# Tuning a minibinder against mannoprotein MP88

The starting design was a 79-residue minibinder that laid two helices against immunoreactive mannoprotein MP88, from Agaricales.

Target sequence: MISATYLVLFLSLATPAVKAQQTGFPPGVIATGPEGPTNPPRPTLGTPINQTSMARLVTVNSVDDFCLFAPPNLEEIGDSETYEVAWCTKPRNNARVIPDGTLTGVTFLRTDFYVQVIGFGNFTKLNIPQGDYGGELDPHGQYGDGNPIGGNVTSNITGSDQNFAEWMLYIDYNQFCMRVCTNANSTYSAADMCWHELDEMGCEFVMPADYNVNGTLSHVSFVNPKEKEIN

Starting binder: MEYEEFILYEDDDVTVYMRYYPDGDTYELFYKTKDGNIFPASSFNEFFKYLLANMSYEDVFKVQFSLGKIIRDIKKRKR

Structure prediction before any mutation:
């Protein structure tokens, strides 16, 4: 539910005790990038949703609180990777909002080492052409500057908002899978757990999960690697 | 029909493995219990869904990582 008009009223009449603007991001978040503001300040309550935002700050917290990278205008993923923008399930990050009805199935998974969200839908509503076989977005990119450039991924899964260096998103016109690698162990680094070099194998290989969730917007969670919980 | 088998993961209870058929460049994926019951799968989704129902997520990751290395090595043999 988005209220587009009420911020203007509050700004003109706000008391000094009601600060209009959040200025900070979690530590390590880049506020700007080469192609303009990529991590704008957190908007104040009542700020209208800007569906033309160029913000590139993604958050992944839960089955109903996450963002995706997708093109700012109708364009194939392979042609827009360096400048894709954030689209979120609810207003946050001064990002665009995923239109109602876009998602038709979503599952969220948490482990000690990463969080993962996969889903299905009509992503032509995110400016991805019908039939686009998609592509992968990650913090490394063609030139080492990330795809998208200036893109950042945060999560509160560890108890506070944090930026994470290793993540990956594969997205096409009707499916996505995204993983944020939050930890490492003695055998596998965060980069190993977000192993982007095998992205050609597709979501089902790269990000194992139960992909038979189309039609269900339910939460799936593995809080402990020794215990499984599937919705 | 020639094939090569690769162990992807093994502990006291289960063996997870792949059969690779060079002639058709195809794979079969298997989960085998210590009792000798074998559960084949014909797609990654079917395979990993079965593993997630029967293994810890950390152990499923070990299978994924092992399988990725083997597939990469097989592709190198062809070139």
């Amino acid at each position: 539910m988005i209220s587009a008009t009420y911020l203007v009223l509050f700004l003109s009449l706000a008391t000094p005790a009601v600060k209009a603007q959040q200025t900070g991001f979690p530590p390590g978040v880049i506020a700007t990038g080469p192609e303009g503001p990529t991590n704008p300040p957190r908007p104040t309550l009542g700020t209208p949703i800007n569906q033309t935002s160029m913000a590139r700050l993604v958050t992944v917290n839960s089955v109903d609180d996450f963002c995706l990278f997708a093109p700012p205008n109708l364009e194939e993923i392979g042609d827009s990777e360096t400048y894709e923008v954030a689209w979120c399930t609810k207003p946050r990050n001064n990002a665009r909002v995923i239109p109602d009805g876009t998602l038709t199935g979503v599952t969220f998974l948490r482990t000690d080492f990463y969080v993962q969200v996969i889903g299905f839908g009509n992503f032509t509503k995110l400016n991805i052409p019908q039939g686009d076989y998609g592509g992968e977005l990650d913090p490394h990119g063609q030139y080492g500057d990330g795809n998208p450039i200036g893109g950042n991924v945060t999560s509160n899964i560890t108890g506070s908002d944090q930026n994470f260096a290793e993540w990956m998103l594969y997205i096409d016109y009707n499916q996505f899978c995204m993983r944020v690698c939050t930890n490492a162990n003695s055998t596998y680094s965060a980069a190993d757990m977000c192993w982007h070099e095998l992205d050609e194998m597709g979501c089902e290989f790269v990000m194992p999960a139960d992909y038979n969730v189309n039609g269900t917007l339910s939460h799936v969670s593995f809080v402990n690697p020794k215990e499984k919980e599937i919705n | 029909m020639e094939y090569e088998e690769f162990i992807l993961y093994e502990d006291d209870d289960v063996t997870v493995y792949m059969r690779y058929y060079p002639d058709g460049d195809t794979y079969e994926l298997f989960y085998k219990t210590k009792d000798g019951n074998i559960f084949p799968a014909s797609s990654f989704n079917e395979f990993f869904k079965y593993l997630l129902a029967n293994m810890s997520y950390e152990d499923v990751f070990k299978v994924q990582f092992s399988l990725g290395k083997i597939i990469r090595d097989i592709k190198k043999r062809k070139r």

Every structure and binding outcome here was computed, not measured.

On the binder's first helix, Phe44 and Phe48 covered a hydrophobic patch formed by target Met201, Phe205 and Pro208. Binder Asn45 hydrogen-bonded nearby, and binder Lys49 formed a salt bridge with target Asp210. The second helix ran from Tyr57, beside target Leu109 and Thr111, through Phe61 and Phe65, against target Tyr188, to Lys75, paired with target Glu200.

Each candidate was made from the baseline, the best design so far, and compared with it. All mutations were in the binder.

## N45D + Y57R + Q64R

According to the structural model, N45D + Y57R + Q64R sharply decreased binding. Binder Asn45 had hydrogen-bonded to target Glu204, Tyr211 and Asn212, Tyr57 had leaned on target Leu109 and Thr111, and Gln64 had bonded to the target backbone at Phe205 and Val206. New charges at these sites may have been hard to accommodate, but the candidate could not be placed reliably, and no single mutation could be blamed.

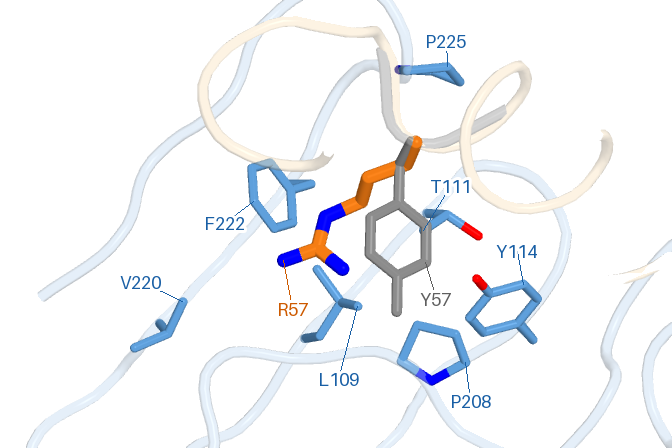
Y57R laid onto the earlier pose near target Leu109 and Thr111, with the old side chain gray, the new one orange and target residues blue. The close-ups each come from a single predicted structure, whose polar contacts are dashed; some don't hold up in repeat predictions, and the text doesn't count them.

## F48M + F65V + L67M

The starting binder was next changed by F48M + F65V + L67M, and severe impairment of predicted binding followed. Binder Phe48 and Leu67 had rested on target Phe205, while Phe65 had spanned target Tyr188, Asp192 and Trp195. Removing two broad rings plausibly cost packing, though no trustworthy complex emerged to confirm it. The baseline stood.

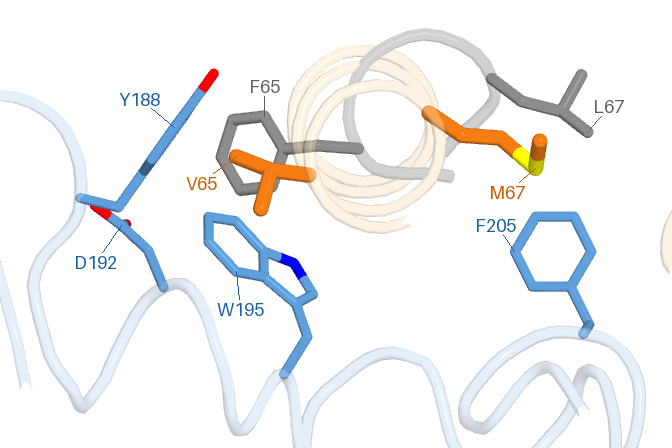
F65V and L67M with target Tyr188, Asp192, Trp195 and Phe205.

## Q64N + G68R

The effect of Q64N + G68R on predicted binding was favorable. Binder Gly68 had only grazed the target, whereas arginine lay against target Trp195 and Phe205 and hydrogen-bonded to the backbone of Trp195 and Glu197. Its long stem suits aromatic surfaces, and its tip suits backbone carbonyls. The shorter binder Asn64 kept the bond to target Phe205 but not Val206.

The binder also shifted, bringing its Ile71 onto target Leu198 and Phe205. The two mutations, whose contributions were not separated, entered the baseline together.

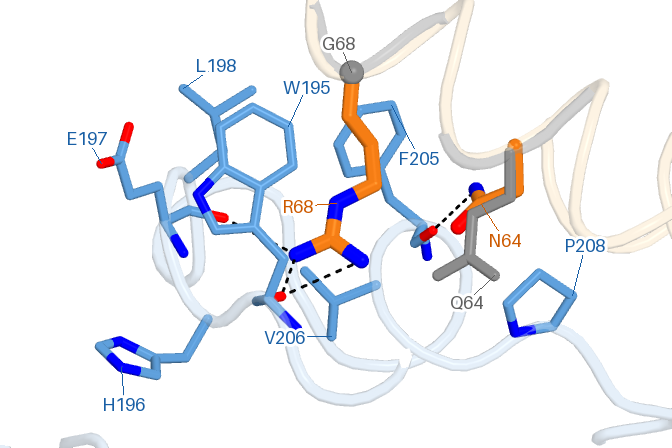
G68R and Q64N near target Trp195, Glu197 and Phe205, with the old binder laid onto the new pose.

## N45Y

When N45Y was introduced, modelled binding weakened. Tyrosine touched target Glu204 and Tyr211 but gave up asparagine's hydrogen bonds to the Tyr211 backbone and Asn212. Those bonds apparently mattered more than added bulk, and binder Asn45 stayed.

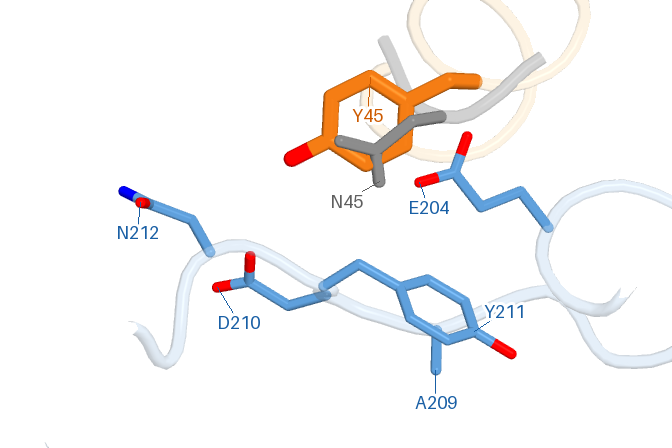
N45Y beside target Glu204, Tyr211 and Asn212.

## Y57R

In the modelled complex, Y57R alone was a strongly affinity-reducing change. Binder Tyr57 had rested against target Thr111, and with arginine there, no dependable binding arrangement was found. A long, positive side chain seemed ill suited to this spot, which might also explain part of the first candidate's result. The mutation was dropped.

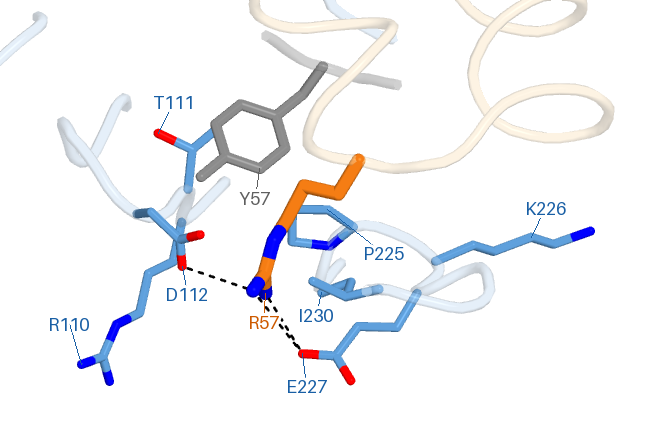
Y57R with target Arg110, Thr111, Asp112 and Pro225.

## F61L + K69I

F61L + K69I came out as highly unfavorable for predicted binding. Binder Phe61 had contacted target Tyr188 and Met193, and Lys69 had lain along target Trp195. The candidate's placement was too uncertain to show what either replacement did, and neither was kept.

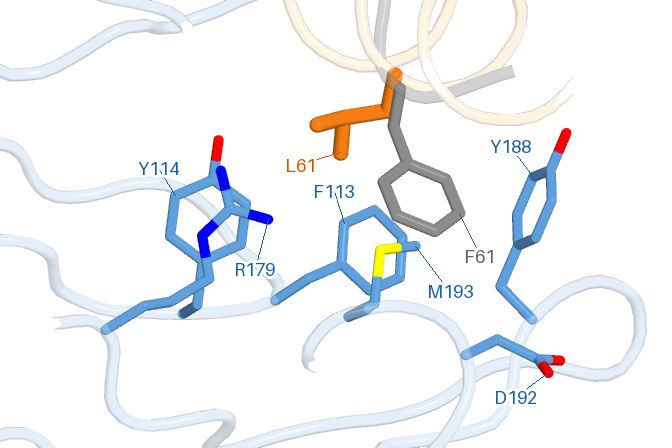
F61L among target Phe113, Tyr114, Tyr188 and Met193.

## N54E + S56T + K62R

According to the model, N54E + S56T + K62R decreased binding. Binder position 54 had no lasting target contact before or after, and loop position 56 merely went from brushing target Asn224 to brushing Lys226. Binder Lys62 had pressed against target Tyr188, which arginine hardly reached. The binder also moved, breaking a salt bridge between its Arg72 and target Glu197. Either loss could have contributed, and the baseline was unchanged.

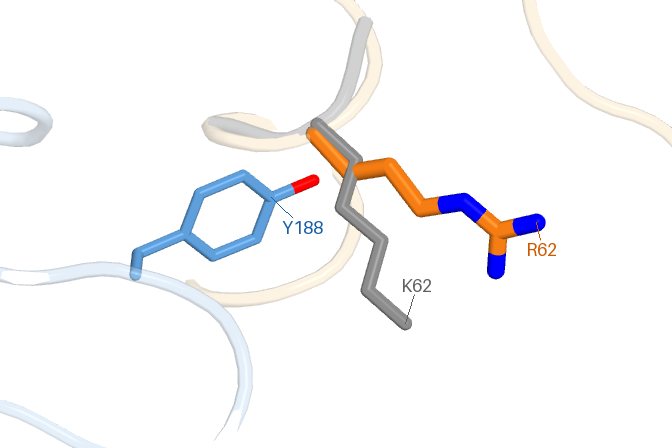
K62R beside target Tyr188.

## N64H

Changing the binder by N64H had no net effect on predicted binding. Histidine preserved asparagine's hydrogen bond to the target Phe205 backbone and its contact with Pro208, while also touching Val206. Either compact hydrogen-bond donor seemed adequate, and Asn64 remained in the binder.

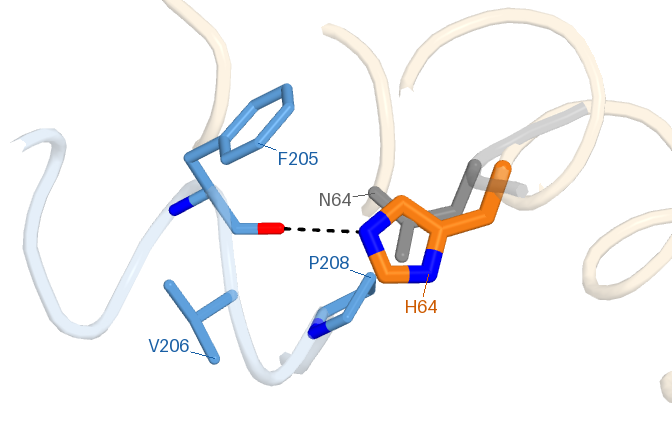
N64H with target Phe205, Val206 and Pro208.

## F44P + Y57N

The computed effect of F44P + Y57N on binding was severely detrimental. Binder Phe44 had covered target Met201, Glu204 and Phe205, and Tyr57 had met target Thr111. Proline offers no aromatic surface and can distort a helix, making it a reasonable suspect. With two mutations and no reliable structure, that remained an inference. The candidate was discarded.

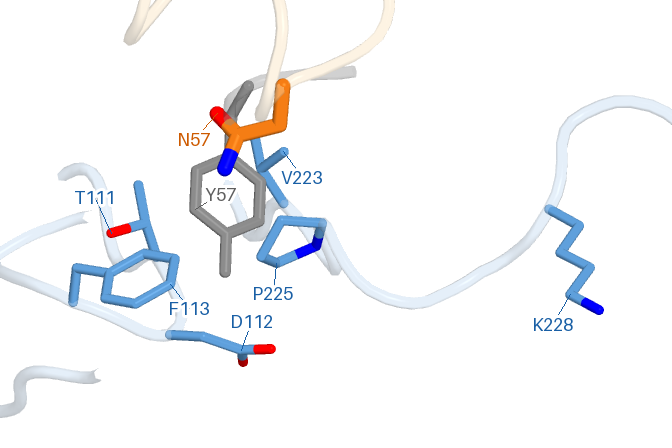
Y57N near target Thr111, Asp112 and Phe113.

## S56T + Y57N + F61A

With S56T + Y57N + F61A introduced, predicted binding improved. Where tyrosine had contacted target Thr111, binder Asn57 also reached Leu109 and Pro225 and hydrogen-bonded to the target Arg110 backbone. Binder position 61, now alanine, left target Tyr188 and Met193 for Thr111, Phe113 and Tyr114. Binder Thr56 only skimmed target Lys226.

Smaller side chains probably let the helix settle against this target loop. The shift brought binder Glu58 onto target Asp112 and binder Lys62 onto target Phe113, at the cost of some packing around target Trp195. All three mutations joined the baseline. S56T and Y57N had each appeared in a rejected candidate, a reminder that a group's result need not apply to each member.

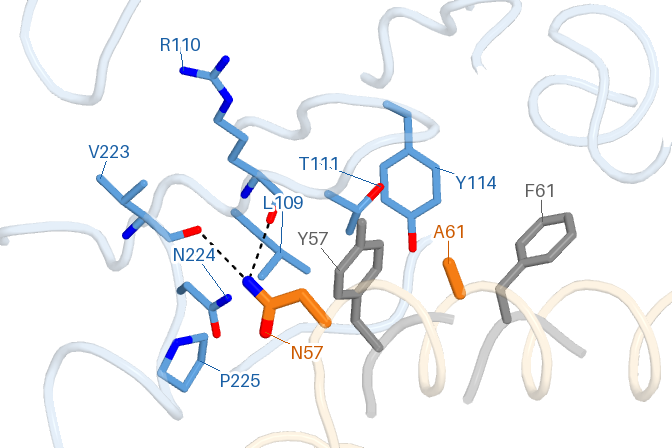
Y57N and F61A with target Leu109, Arg110, Thr111 and Tyr114.

## F48M + L52M

For the binder in complex, F48M + L52M was predicted to reduce affinity greatly. Binder Met48 still met target Pro208, but Met52 kept only target Ala209, losing leucine's contact with Leu109. On the same helix, Phe44, Asn45 and Lys49 lost packing against target Met201, Glu204 and Asp210, respectively. Flexible methionines may have seated this helix less firmly, and both were rejected.

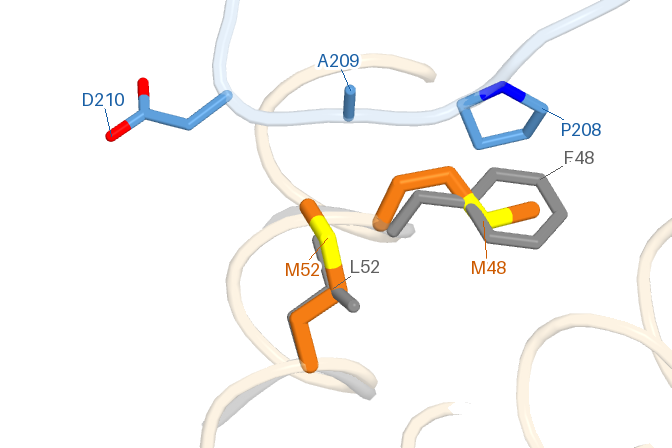
L52M and F48M near target Pro208, Ala209 and Asp210, with the old binder laid onto the new pose.

## I7K

I7K registered as unfavorable for modelled binding and was not kept. This position lay on the binder's first strand, with no sustained target contact as either residue. Even so, binder Asn57 lost touch with target Leu109, and binder Arg68 lost a bond to the target Met193 backbone. Lysine might have disturbed the binder's own packing, but the contacts gave no direct explanation.

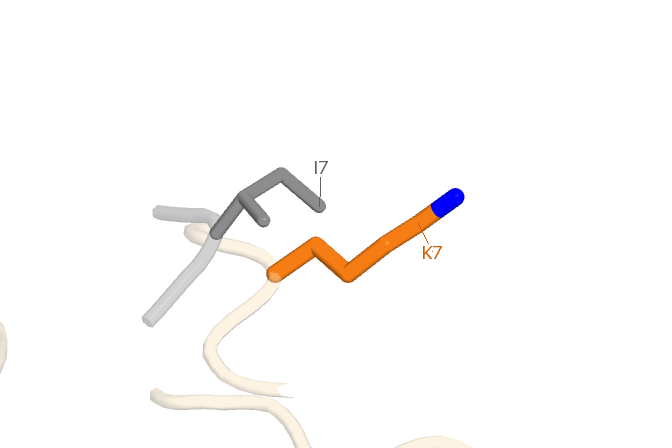
I7K, with no target residue close enough to be drawn.

## E58N

The structural model indicated that E58N increased binding. Binder Glu58 had held its negative charge close to target Asp112, also negative. Asparagine kept the bond to that residue's backbone and the packing against Asp112 and Phe113, and added a hydrogen bond to the Asp112 side chain. Trading repulsion for a hydrogen bond was the likely benefit, and this candidate became the baseline.

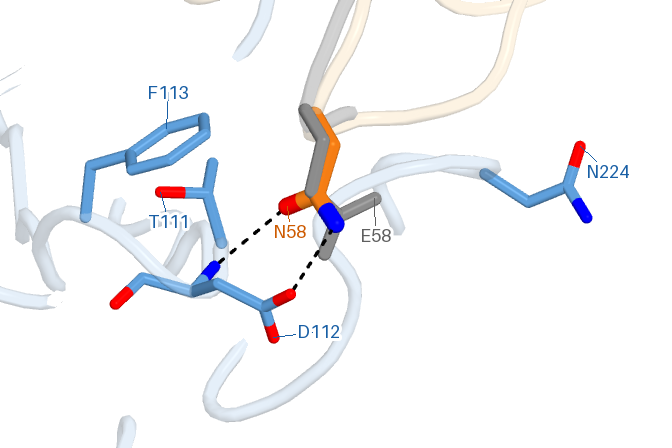
E58N beside target Thr111, Asp112 and Phe113.

## N58Y

The binder was then changed by N58Y, which badly impaired predicted binding. Tyrosine still lay against target Asp112 and Phe113, but asparagine's hydrogen bonds vanished, and binder Ala61 and Lys62 came off target Phe113. The bulky ring may have propped the helix away from the loop. Binder Asn58 was retained.

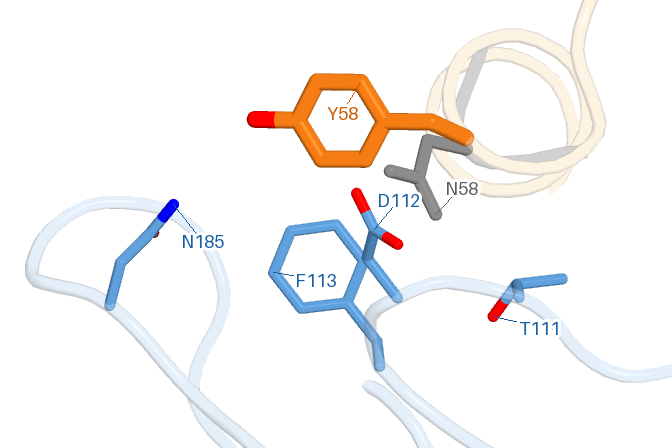
N58Y with target Asp112, Phe113 and Asn185.

## K49H + N57D + K69Y

The effect of K49H + N57D + K69Y on computed binding was detrimental. Binder His49 replaced lysine's packing against target Asp210 with hydrogen bonds to Asp210 and Asn212. Binder Tyr69 bonded to target Asp192 and rested on Trp195, which lysine had only brushed. Binder Asp57, however, lost the bond to the target Arg110 backbone.

Unlike asparagine, charged aspartate cannot donate a hydrogen bond to a carbonyl. That loss may have outweighed the gains, although it was not tested alone. The baseline held.

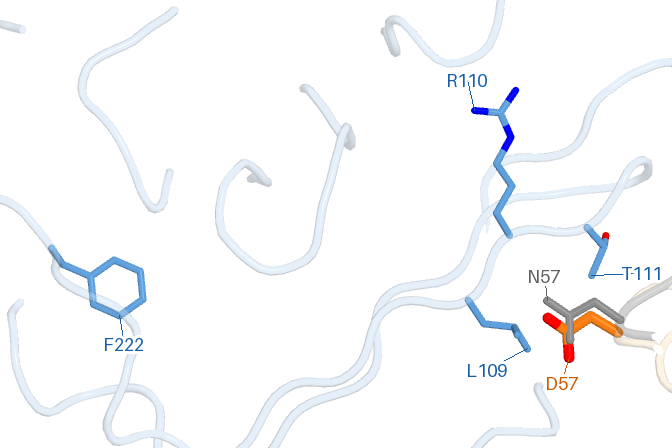
N57D near target Leu109, Arg110 and Thr111.

## L52F

When L52F was introduced, predicted binding stayed about the same. Phenylalanine kept leucine's contacts with target Leu109 and Ala209 and added Pro208, while binder Lys49 slipped off target Asp210. The site appeared to tolerate a larger hydrophobic group without rewarding it, and leucine stayed.

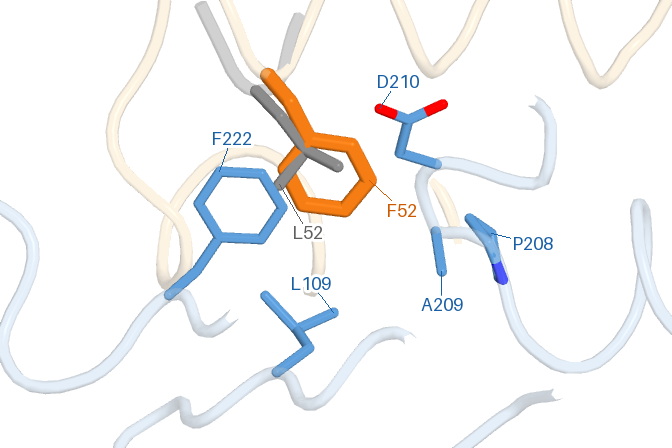
L52F among target Leu109, Pro208 and Ala209.

## F44Y + R72A

In the modelled complex, F44Y + R72A was roughly affinity-neutral. Binder Tyr44 held on to target Phe205 but not Met201 or Glu204, and Ala72 touched target Trp195 as arginine had. New packing by binder Arg68 on target Val206, and by binder Lys69 on target Trp195, may have offset the losses. The pair was not carried forward.

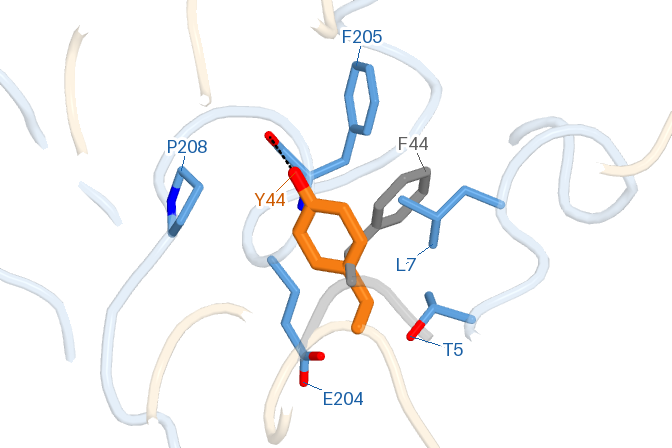
F44Y near target Glu204, Phe205 and Pro208, with the old binder laid onto the new pose.

## The resulting design

The best design overall was the E58N candidate, carrying S56T + Y57N + E58N + F61A + Q64N + G68R. It was predicted to bind far better than the start, with a confidently modelled interface.

Final binder: MEYEEFILYEDDDVTVYMRYYPDGDTYELFYKTKDGNIFPASSFNEFFKYLLANMTNNDVAKVNFSLRKIIRDIKKRKR

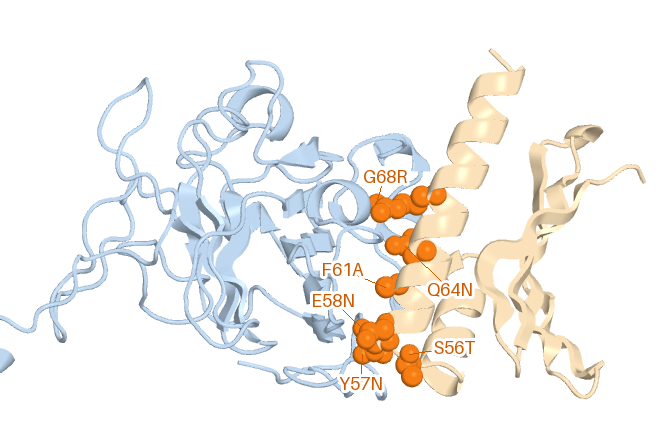
The whole final complex, with the target pale blue, the binder pale orange and side chains that differ from the start as orange spheres.

## What MP88 wants from a binder

The predictions favored hydrophobic cover over target Met201, Phe205, Pro208 and Ala209, supplied by binder Phe44, Phe48, Leu52, Leu67 and Ile71, with binder Phe65 against target Tyr188 and Met193. Phenylalanine at binder position 52 was tolerated, as was tyrosine at 44 alongside R72A.

Facing the target stretch from Leu109 to Tyr114, they favored small, neutral binder side chains: hydrogen-bonding asparagines at 57 and 58, and alanine at 61. The evidence was cleanest at 58, where asparagine was tested alone. Elsewhere on the binder, they favored asparagine at 45, a compact donor such as asparagine or histidine at 64, and arginine at 68 to reach the target backbone around Trp195.

The predictions argued against an acid facing target Asp112 and, on the binder, tyrosine at 45 or 58, arginine at 57 and lysine at 7. Proline at 44, methionines at 48 and 52, aspartate at 57 and valine at 65 also looked risky, though each was seen only in combination with other mutations.